Student: Our target is the bleomycin resistance protein from Acinetobacter, and the binder is a 64-residue minibinder built from helices. These are the two chains we begin with.
Target: MDYIAANLPALDFDATRNFYAMLGFQCLYQSDVWMMLKKENLKLEFFHHPELDPKNSWHSACIRVQELSILDQAWRNLDWSAFPNACITEMQQLAEIELFCVIDINGSLLRCIQQH
Starting binder: MKTIEEMIKEIKEILKKIEEEGGDPDPELKYSLEYIYKALKKQDAVDILVALKMAKNAYGSLIQ

Structure prediction before any mutation:
């Protein structure tokens, strides 16, 4: 099946792989310059960016899932203290969407949105 | 690490730039602004950090 994947920066592939492994992603491929991760139908690609400043990054991806509450419960209950530069927000009900967000260890924003 | 006050100031500067672009906001900009205004009201540190990144992303997309 054809797909498109987000292409996000990573300071360190091993650290990035470990963070996303906590979220349930498996590494499909890793070289010195490119890495691909997959969780079910969710696919993320990473390019090595050793000079990235996570605090000033505005890279982002949108994750749209059918069962957002299940994903929220799974991710919220993980040990986020293992990755102090990352975070997860509370679930928010906005006028037309429901979402929570993650900031990964590279400073990228993941917007996790309920797919209707 | 930036303080919550510094991040709020930066968010407000970005919101001004978004308003100066004008136009009819698309659905992504609409929910981003809603999120940002709710975060500014509650002032929880994590929500403010996310709001800042949303603001930067929204403005970057707007001027593309």
How does the starting design sit on the target?

Tutor: Through helices 2 and 3. On helix 2, the binder's Glu28 forms a salt bridge with target Arg111, Tyr31 lies against target Leu94, Ile97, Arg111 and Ile113, and Glu34 hydrogen-bonds to the backbone of target Ala95. On helix 3, Val50 rests on target Thr89, Cys101 and Ile103. Nearby, Lys53 reaches the backbone of target Pro54, Ser57 and Gly107, while Asn57 bonds to target Trp58, Ser60 and Arg111. Bear in mind that the structures and the binding outcomes alike are computed estimates; nobody has measured them.

Student: First round: K56H, on helix 3. Is its effect on affinity positive, negative or null?

Tutor: Positive, and by a large margin, according to the prediction. The binder's Lys56 lies against target Trp58, and His56 keeps that contact. A likely reason is that histidine's aromatic ring suits tryptophan better than lysine's flexible chain. Elsewhere, Lys2 gains a hydrogen bond to target Asn56, while Lys38 loses its bond to the backbone of target Gln93. The template now carries His56.

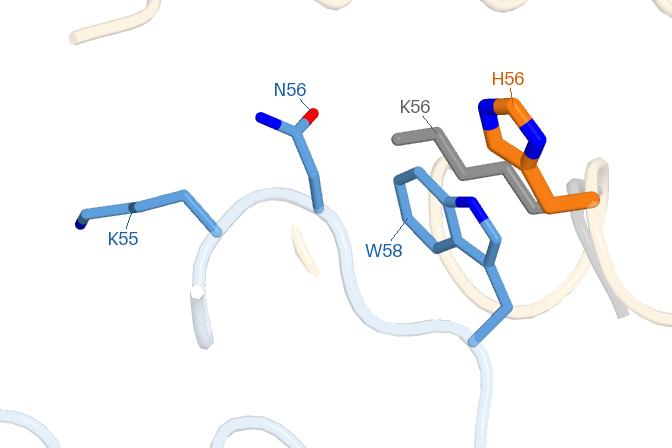
Close-up of K56H, with the old side chain gray, the new one orange, and target Lys55, Asn56 and Trp58 blue. These views use one predicted model apiece and draw its polar contacts as dashes; a bond that most other predictions lack is treated as absent in the text.

Student: Next come M1S at the start of the chain and V46A with L49R on helix 3. How would you characterise their impact on the bound state?

Tutor: It is predicted to be stabilised. Leu49 only touches target Ile103; Arg49 keeps that contact and adds a hydrogen bond to the backbone of target Asn85. Ala46 still meets target Cys87 but gives up Thr89, and Ser1 just grazes target Lys55. The new bond, which leucine's side chain cannot make, may be what helps, though the three changes aren't separated. All three join the template.

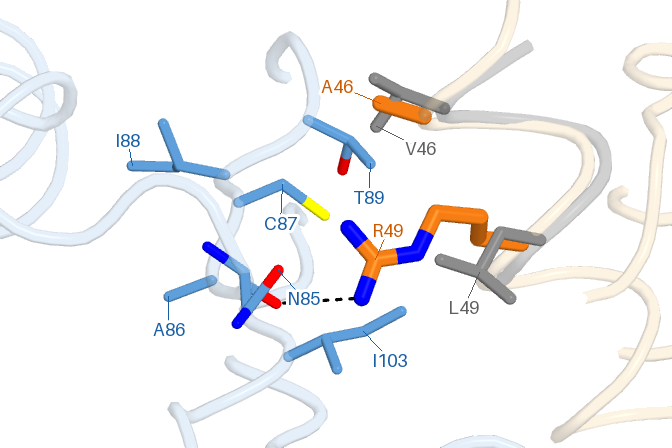
Close-up of V46A and L49R beside target Asn85, Ala86, Cys87, Ile88, Thr89 and Ile103.

Student: My supervisor wants this one checked: with E28Q, H56Q and N57K together, is the binder better than the template?

Tutor: No, it is predicted to be a far poorer binder. Glu28 holds target Arg111 by a salt bridge, and Gln28 makes no lasting contact. Lys57 keeps the bond to target Ser60 but loses those to Arg111 and the backbone of Trp58. Gln56 has only marginal contact with the loop around Trp58. Losing the negative charge opposite Arg111 probably hurts, but the shares of blame can't be divided. The template stays as it was.

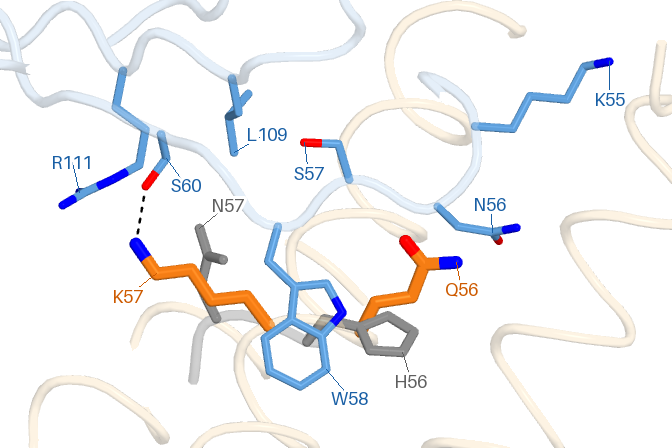
Close-up of N57K and H56Q beside target Lys55, Asn56, Ser57, Trp58, Ser60, Leu109 and Arg111.

Student: Do K2A, near the start of the chain, and L52W, on helix 3, reduce the binder's affinity for the target?

Tutor: Yes, the model expects them to reduce it heavily. Ala2 cannot make Lys2's side-chain hydrogen bond to target Asn56. Trp52 actually touches more than Leu52 does, reaching target Lys55 and Asn56 as well as Trp58. Yet Asn57 loses its bond to target Ser60, and Glu34 its contact with Ala95. Perhaps the bulkier Trp52 disturbs its surroundings, but the pair isn't separated. The template is unchanged.

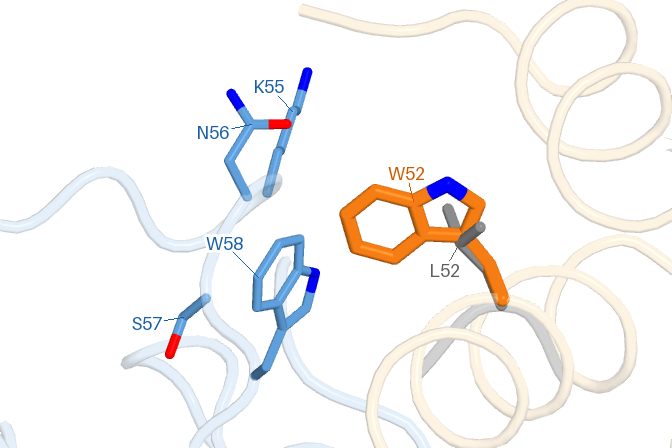
Close-up of L52W beside target Lys55, Asn56, Ser57 and Trp58.

Student: Do Y31F on helix 2 and R49I on helix 3 improve complementarity at the interface?

Tutor: No, binding is predicted to worsen greatly. Phe31 stays on target Ile97 and picks up Gln92, Leu94 and Leu99, but leaves Arg111 and Ile113. Ile49 loses both the bond to the backbone of target Asn85 and the contact with Ile103. Glu34 also lets go of target Ala95. Isoleucine's side chain cannot hydrogen-bond, which plausibly accounts for part of the loss. Neither change is kept.

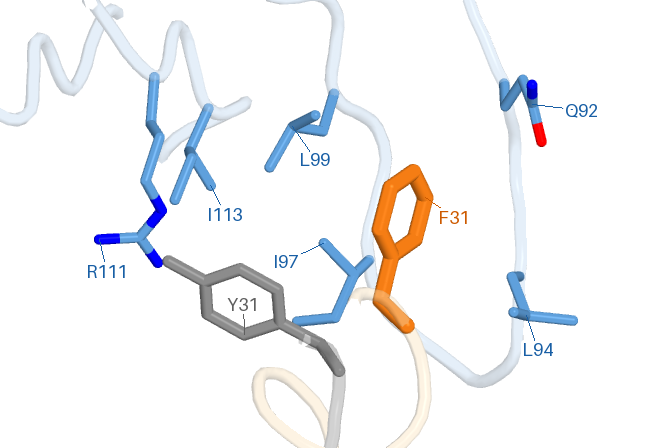
Close-up of Y31F beside target Gln92, Leu94, Ile97, Leu99, Arg111 and Ile113.

Student: Now S1E and N57W. Is their effect on affinity positive, negative or null?

Tutor: Negative, and strongly so, by prediction. The model finds no dependable placement for this variant, so there are no new contacts to read. What is at stake is Asn57's set of hydrogen bonds to target Ser60, Arg111 and the backbone of Trp58. Tryptophan is far larger and probably doesn't fit where asparagine does, although S1E changes at the same time. The template stands.

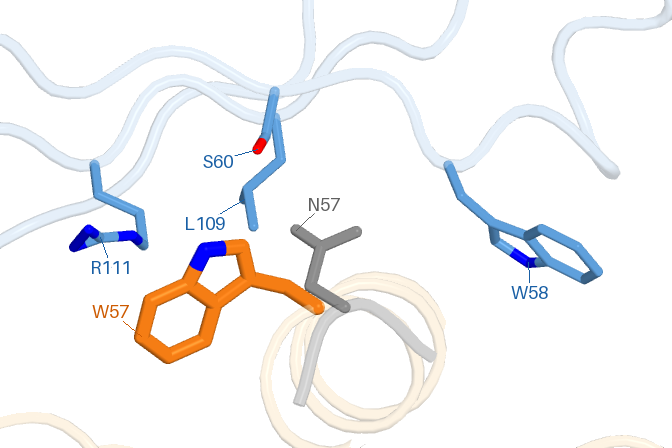
Close-up of N57W beside target Trp58, Ser60, Leu109 and Arg111.

Student: How would you characterise the impact of K30R, on helix 2, and G60E, near the end of helix 3, on the bound state?

Tutor: The bound state is predicted to be stabilised. Lys30 has no lasting contact, whereas Arg30 forms a salt bridge with target Glu96. Position 60 touches nothing on the target before or after. The new salt bridge is the likelier source of the gain, but G60E isn't tested alone. Tyr35 also gains contact with target Leu99. Both changes enter the template.

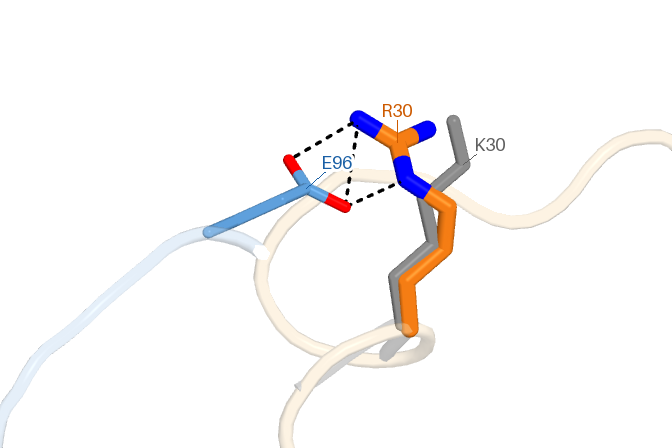
Close-up of K30R beside target Glu96.

Student: For R30N, D47Y and V50R, is the result a better binder than the template?

Tutor: No, it is predicted to be a much poorer one, again without a reliable modelled position. In the template, Val50 nestles against target Thr89, Cys101, Ile103 and Leu109, Arg30 pairs with Glu96, and Asp47 lightly touches Thr89 and Gln92. A large, charged arginine is probably a bad match for Val50's mostly nonpolar surroundings. Still, three changes arrive together, and none is carried forward.

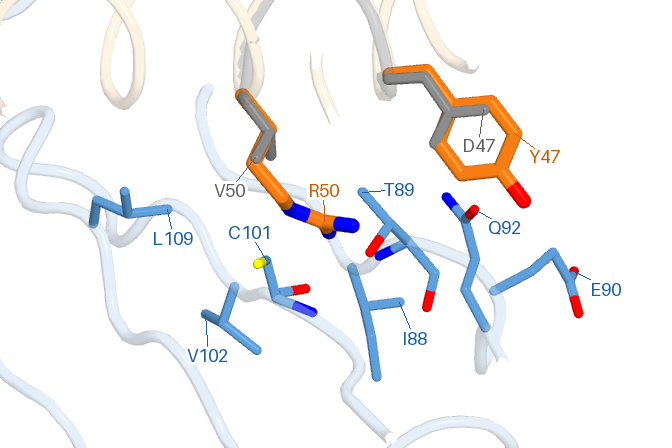
V50R and D47Y, laid onto the earlier design's pose, beside target Ile88, Thr89, Glu90, Gln92, Cys101, Val102 and Leu109.

Student: Do E28Q and V50K reduce affinity?

Tutor: Yes, by a wide margin in the prediction, and the variant has no trustworthy pose. Glu28's salt bridge with target Arg111 needs a negative charge, which glutamine lacks. Lys50 would also place a charge where Val50 meets Cys101, Ile103 and Leu109. Either could be costly, and this round can't tell them apart. The template remains.

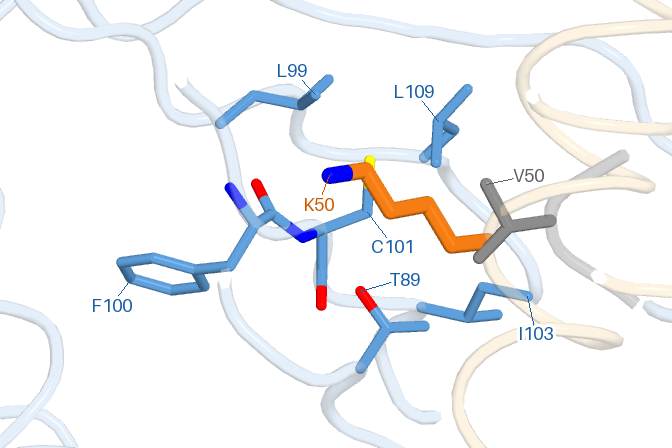
V50K, laid onto the earlier design's pose, beside target Thr89, Leu99, Phe100, Cys101, Ile103 and Leu109.

Student: Do K2M, P27G and Y35F improve complementarity?

Tutor: No, binding is expected to be far worse, with no settled pose. Lys2 bonds to target Asn56, Pro27 brushes Glu96, and Tyr35 lies against Gln92, Leu94 and Leu99. Phenylalanine differs from tyrosine only by a hydroxyl, and none of Tyr35's listed contacts is a hydrogen bond. The contacts therefore don't explain the size of the drop. The template is kept.

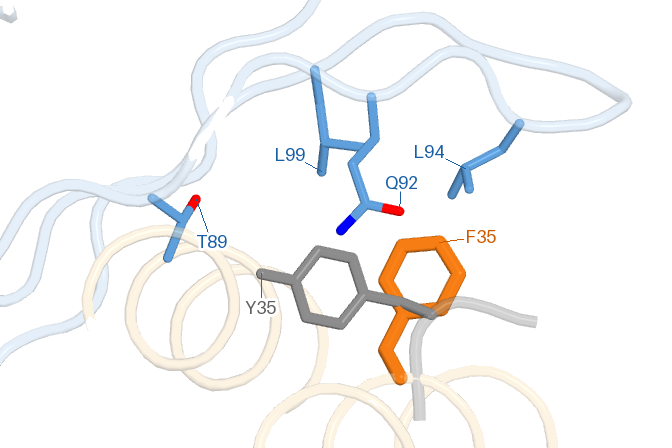
Y35F, laid onto the earlier design's pose, beside target Thr89, Gln92, Leu94 and Leu99.

Student: K2Q comes by itself. Is its effect on affinity positive, negative or null?

Tutor: Null, or close to it, in the prediction. Gln2 loses Lys2's hydrogen bond to target Asn56, while Asn57 gains contact with Arg111. That bond from Lys2 seems to contribute little. With no clear gain, the template keeps Lys2.

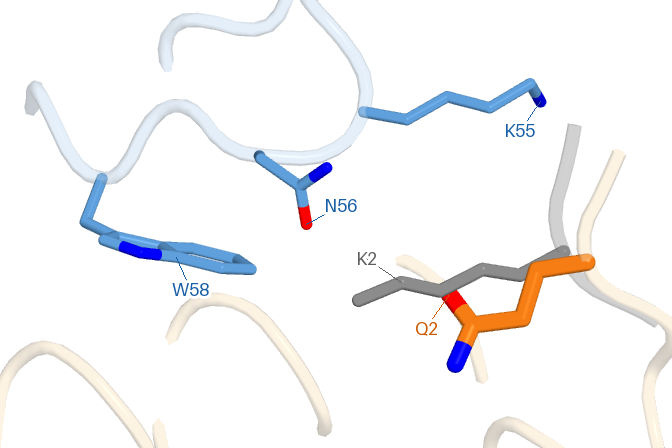
Close-up of K2Q beside target Lys55, Asn56 and Trp58.

Student: How do V50T, K53S and H56F, all on helix 3, affect the bound state?

Tutor: It is predicted to be severely destabilised, and no firm pose emerges. Lys53 bonds to the backbone of target Pro54, Ser57 and Gly107 and also touches Trp58, Ile103 and Leu109. Serine is probably too short to replace that reach. Thr50 and Phe56 alter neighbouring contacts too, so the fault can't be pinned on one change. The template holds.

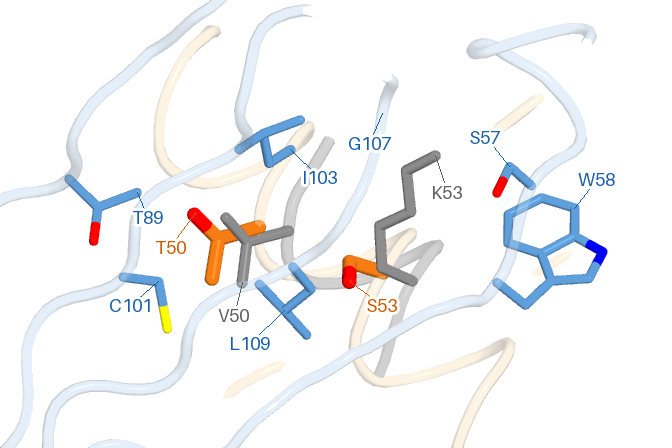
K53S and V50T, laid onto the earlier design's pose, beside target Ser57, Trp58, Thr89, Cys101, Ile103, Gly107 and Leu109.

Student: Another one to check: are E28D, E34L and V50F together better than the template?

Tutor: No, the prediction makes them a far poorer binder, with no dependable pose. Glu34 touches target Leu94 and hydrogen-bonds to the backbone of Ala95; leucine's side chain cannot make that bond. Asp28 keeps the negative charge on a shorter side chain, and Phe50 is much bulkier than valine. The separate effects stay unknown, and nothing is adopted.

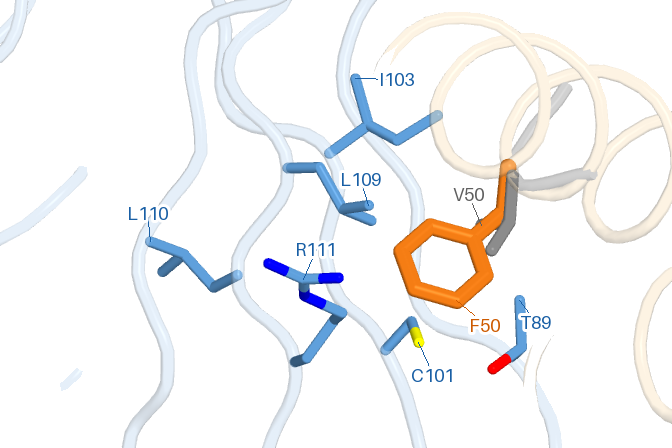
V50F, laid onto the earlier design's pose, beside target Thr89, Cys101, Ile103, Leu109, Leu110 and Arg111.

Student: Do R30E and K53Q reduce affinity?

Tutor: Yes, very substantially, as modelled. Arg30 pairs with target Glu96; Glu30 makes no lasting contact, presumably because like charges repel. Gln53 still touches Trp58 and Leu109 and bonds to the backbone of His59 and Gly107, but it loses Pro54, Ser57 and Ile103. Both positions lose something, so the blame is shared at best. The template is untouched.

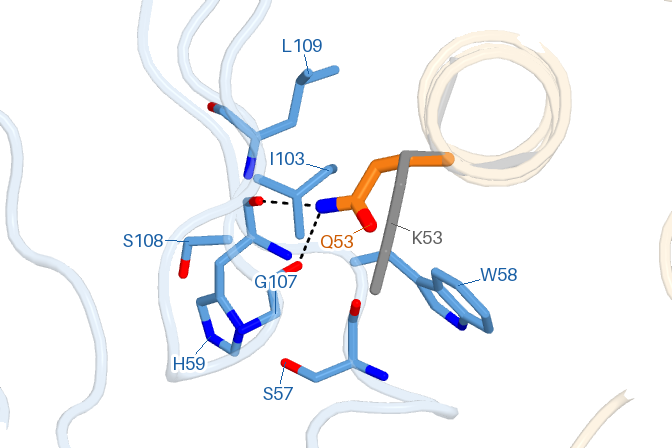
Close-up of K53Q beside target Ser57, Trp58, His59, Ile103, Gly107, Ser108 and Leu109.

Student: Do R49L and V50M improve the fit?

Tutor: No, binding is predicted to worsen markedly, and the pose is unreliable. Leu49 cannot supply Arg49's hydrogen bond to the backbone of target Asn85, which probably matters. Met50 is also longer than the valine that sits against Thr89, Cys101, Ile103 and Leu109. The two effects remain tangled, and the template stays.

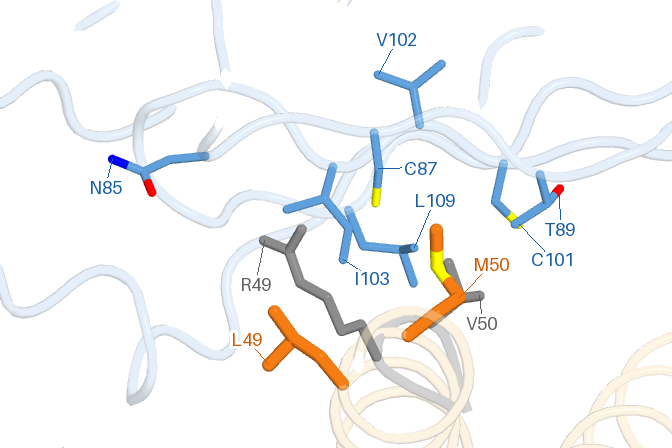
Close-up of V50M and R49L beside target Asn85, Cys87, Thr89, Cys101, Val102, Ile103 and Leu109.

Student: Then E10N, alone on helix 1. Positive, negative or null for affinity?

Tutor: Negative, plainly though not drastically, by prediction. Glu10 only skims target Trp58, and Asn10 loses even that. More telling, Arg30's salt bridge with Glu96 disappears, as do Lys2's bond to Asn56 and Glu34's contact with Ala95. The lost salt bridge may explain the drop, but why a change at position 10 disturbs it isn't clear from the contacts. The template keeps Glu10.

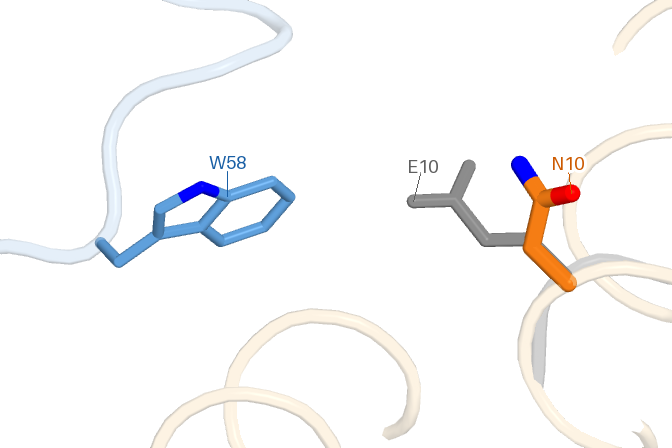
Close-up of E10N beside target Trp58.

Student: So which design finishes as the best?

Tutor: The template after K30R and G60E, which also carries M1S, V46A, L49R and K56H. It is predicted to bind far better than the starting design.
Final binder: SKTIEEMIKEIKEILKKIEEEGGDPDPELRYSLEYIYKALKKQDAADIRVALKMAHNAYESLIQ

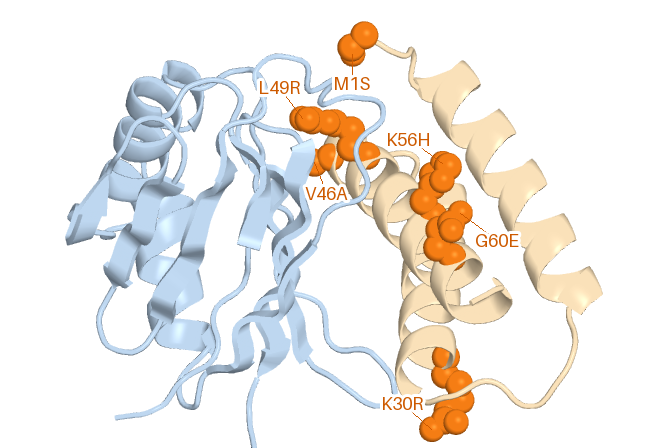
The whole final complex, with the target pale blue, the binder pale orange, and the side chains that differ from the start shown as orange spheres.

Student: What does this target want from a binder, then?

Tutor: The predictions favor a compact nonpolar residue at position 50, against target Thr89, Cys101, Ile103 and Leu109. Arginine, lysine, threonine, phenylalanine and methionine all appear there in rounds that fare far worse, though always alongside other changes. Around that patch, they favor side chains that reach the target's backbone: Arg49 to Asn85, Lys53 to Pro54, Ser57 and Gly107, and Glu34 to Ala95.

Charge should be matched: negative at 28 facing Arg111, positive at 30 facing Glu96. Near Trp58, His56 is the best-supported choice, since its gain over lysine comes from a single change. Asn57 suits its hydrogen-bonding spot, and both lysine and tryptophan there accompany large losses. Tyr31 and Tyr35 are sensible to keep, but their replacements are never tested alone. Position 2 looks forgiving, at least toward glutamine.

What to avoid is charge or extra bulk at 50, a reversed charge at 30, and side chains at 49 that cannot hydrogen-bond. Most of these warnings come from combined changes, so single changes at 28, 50 and 53 would be the most informative to examine next.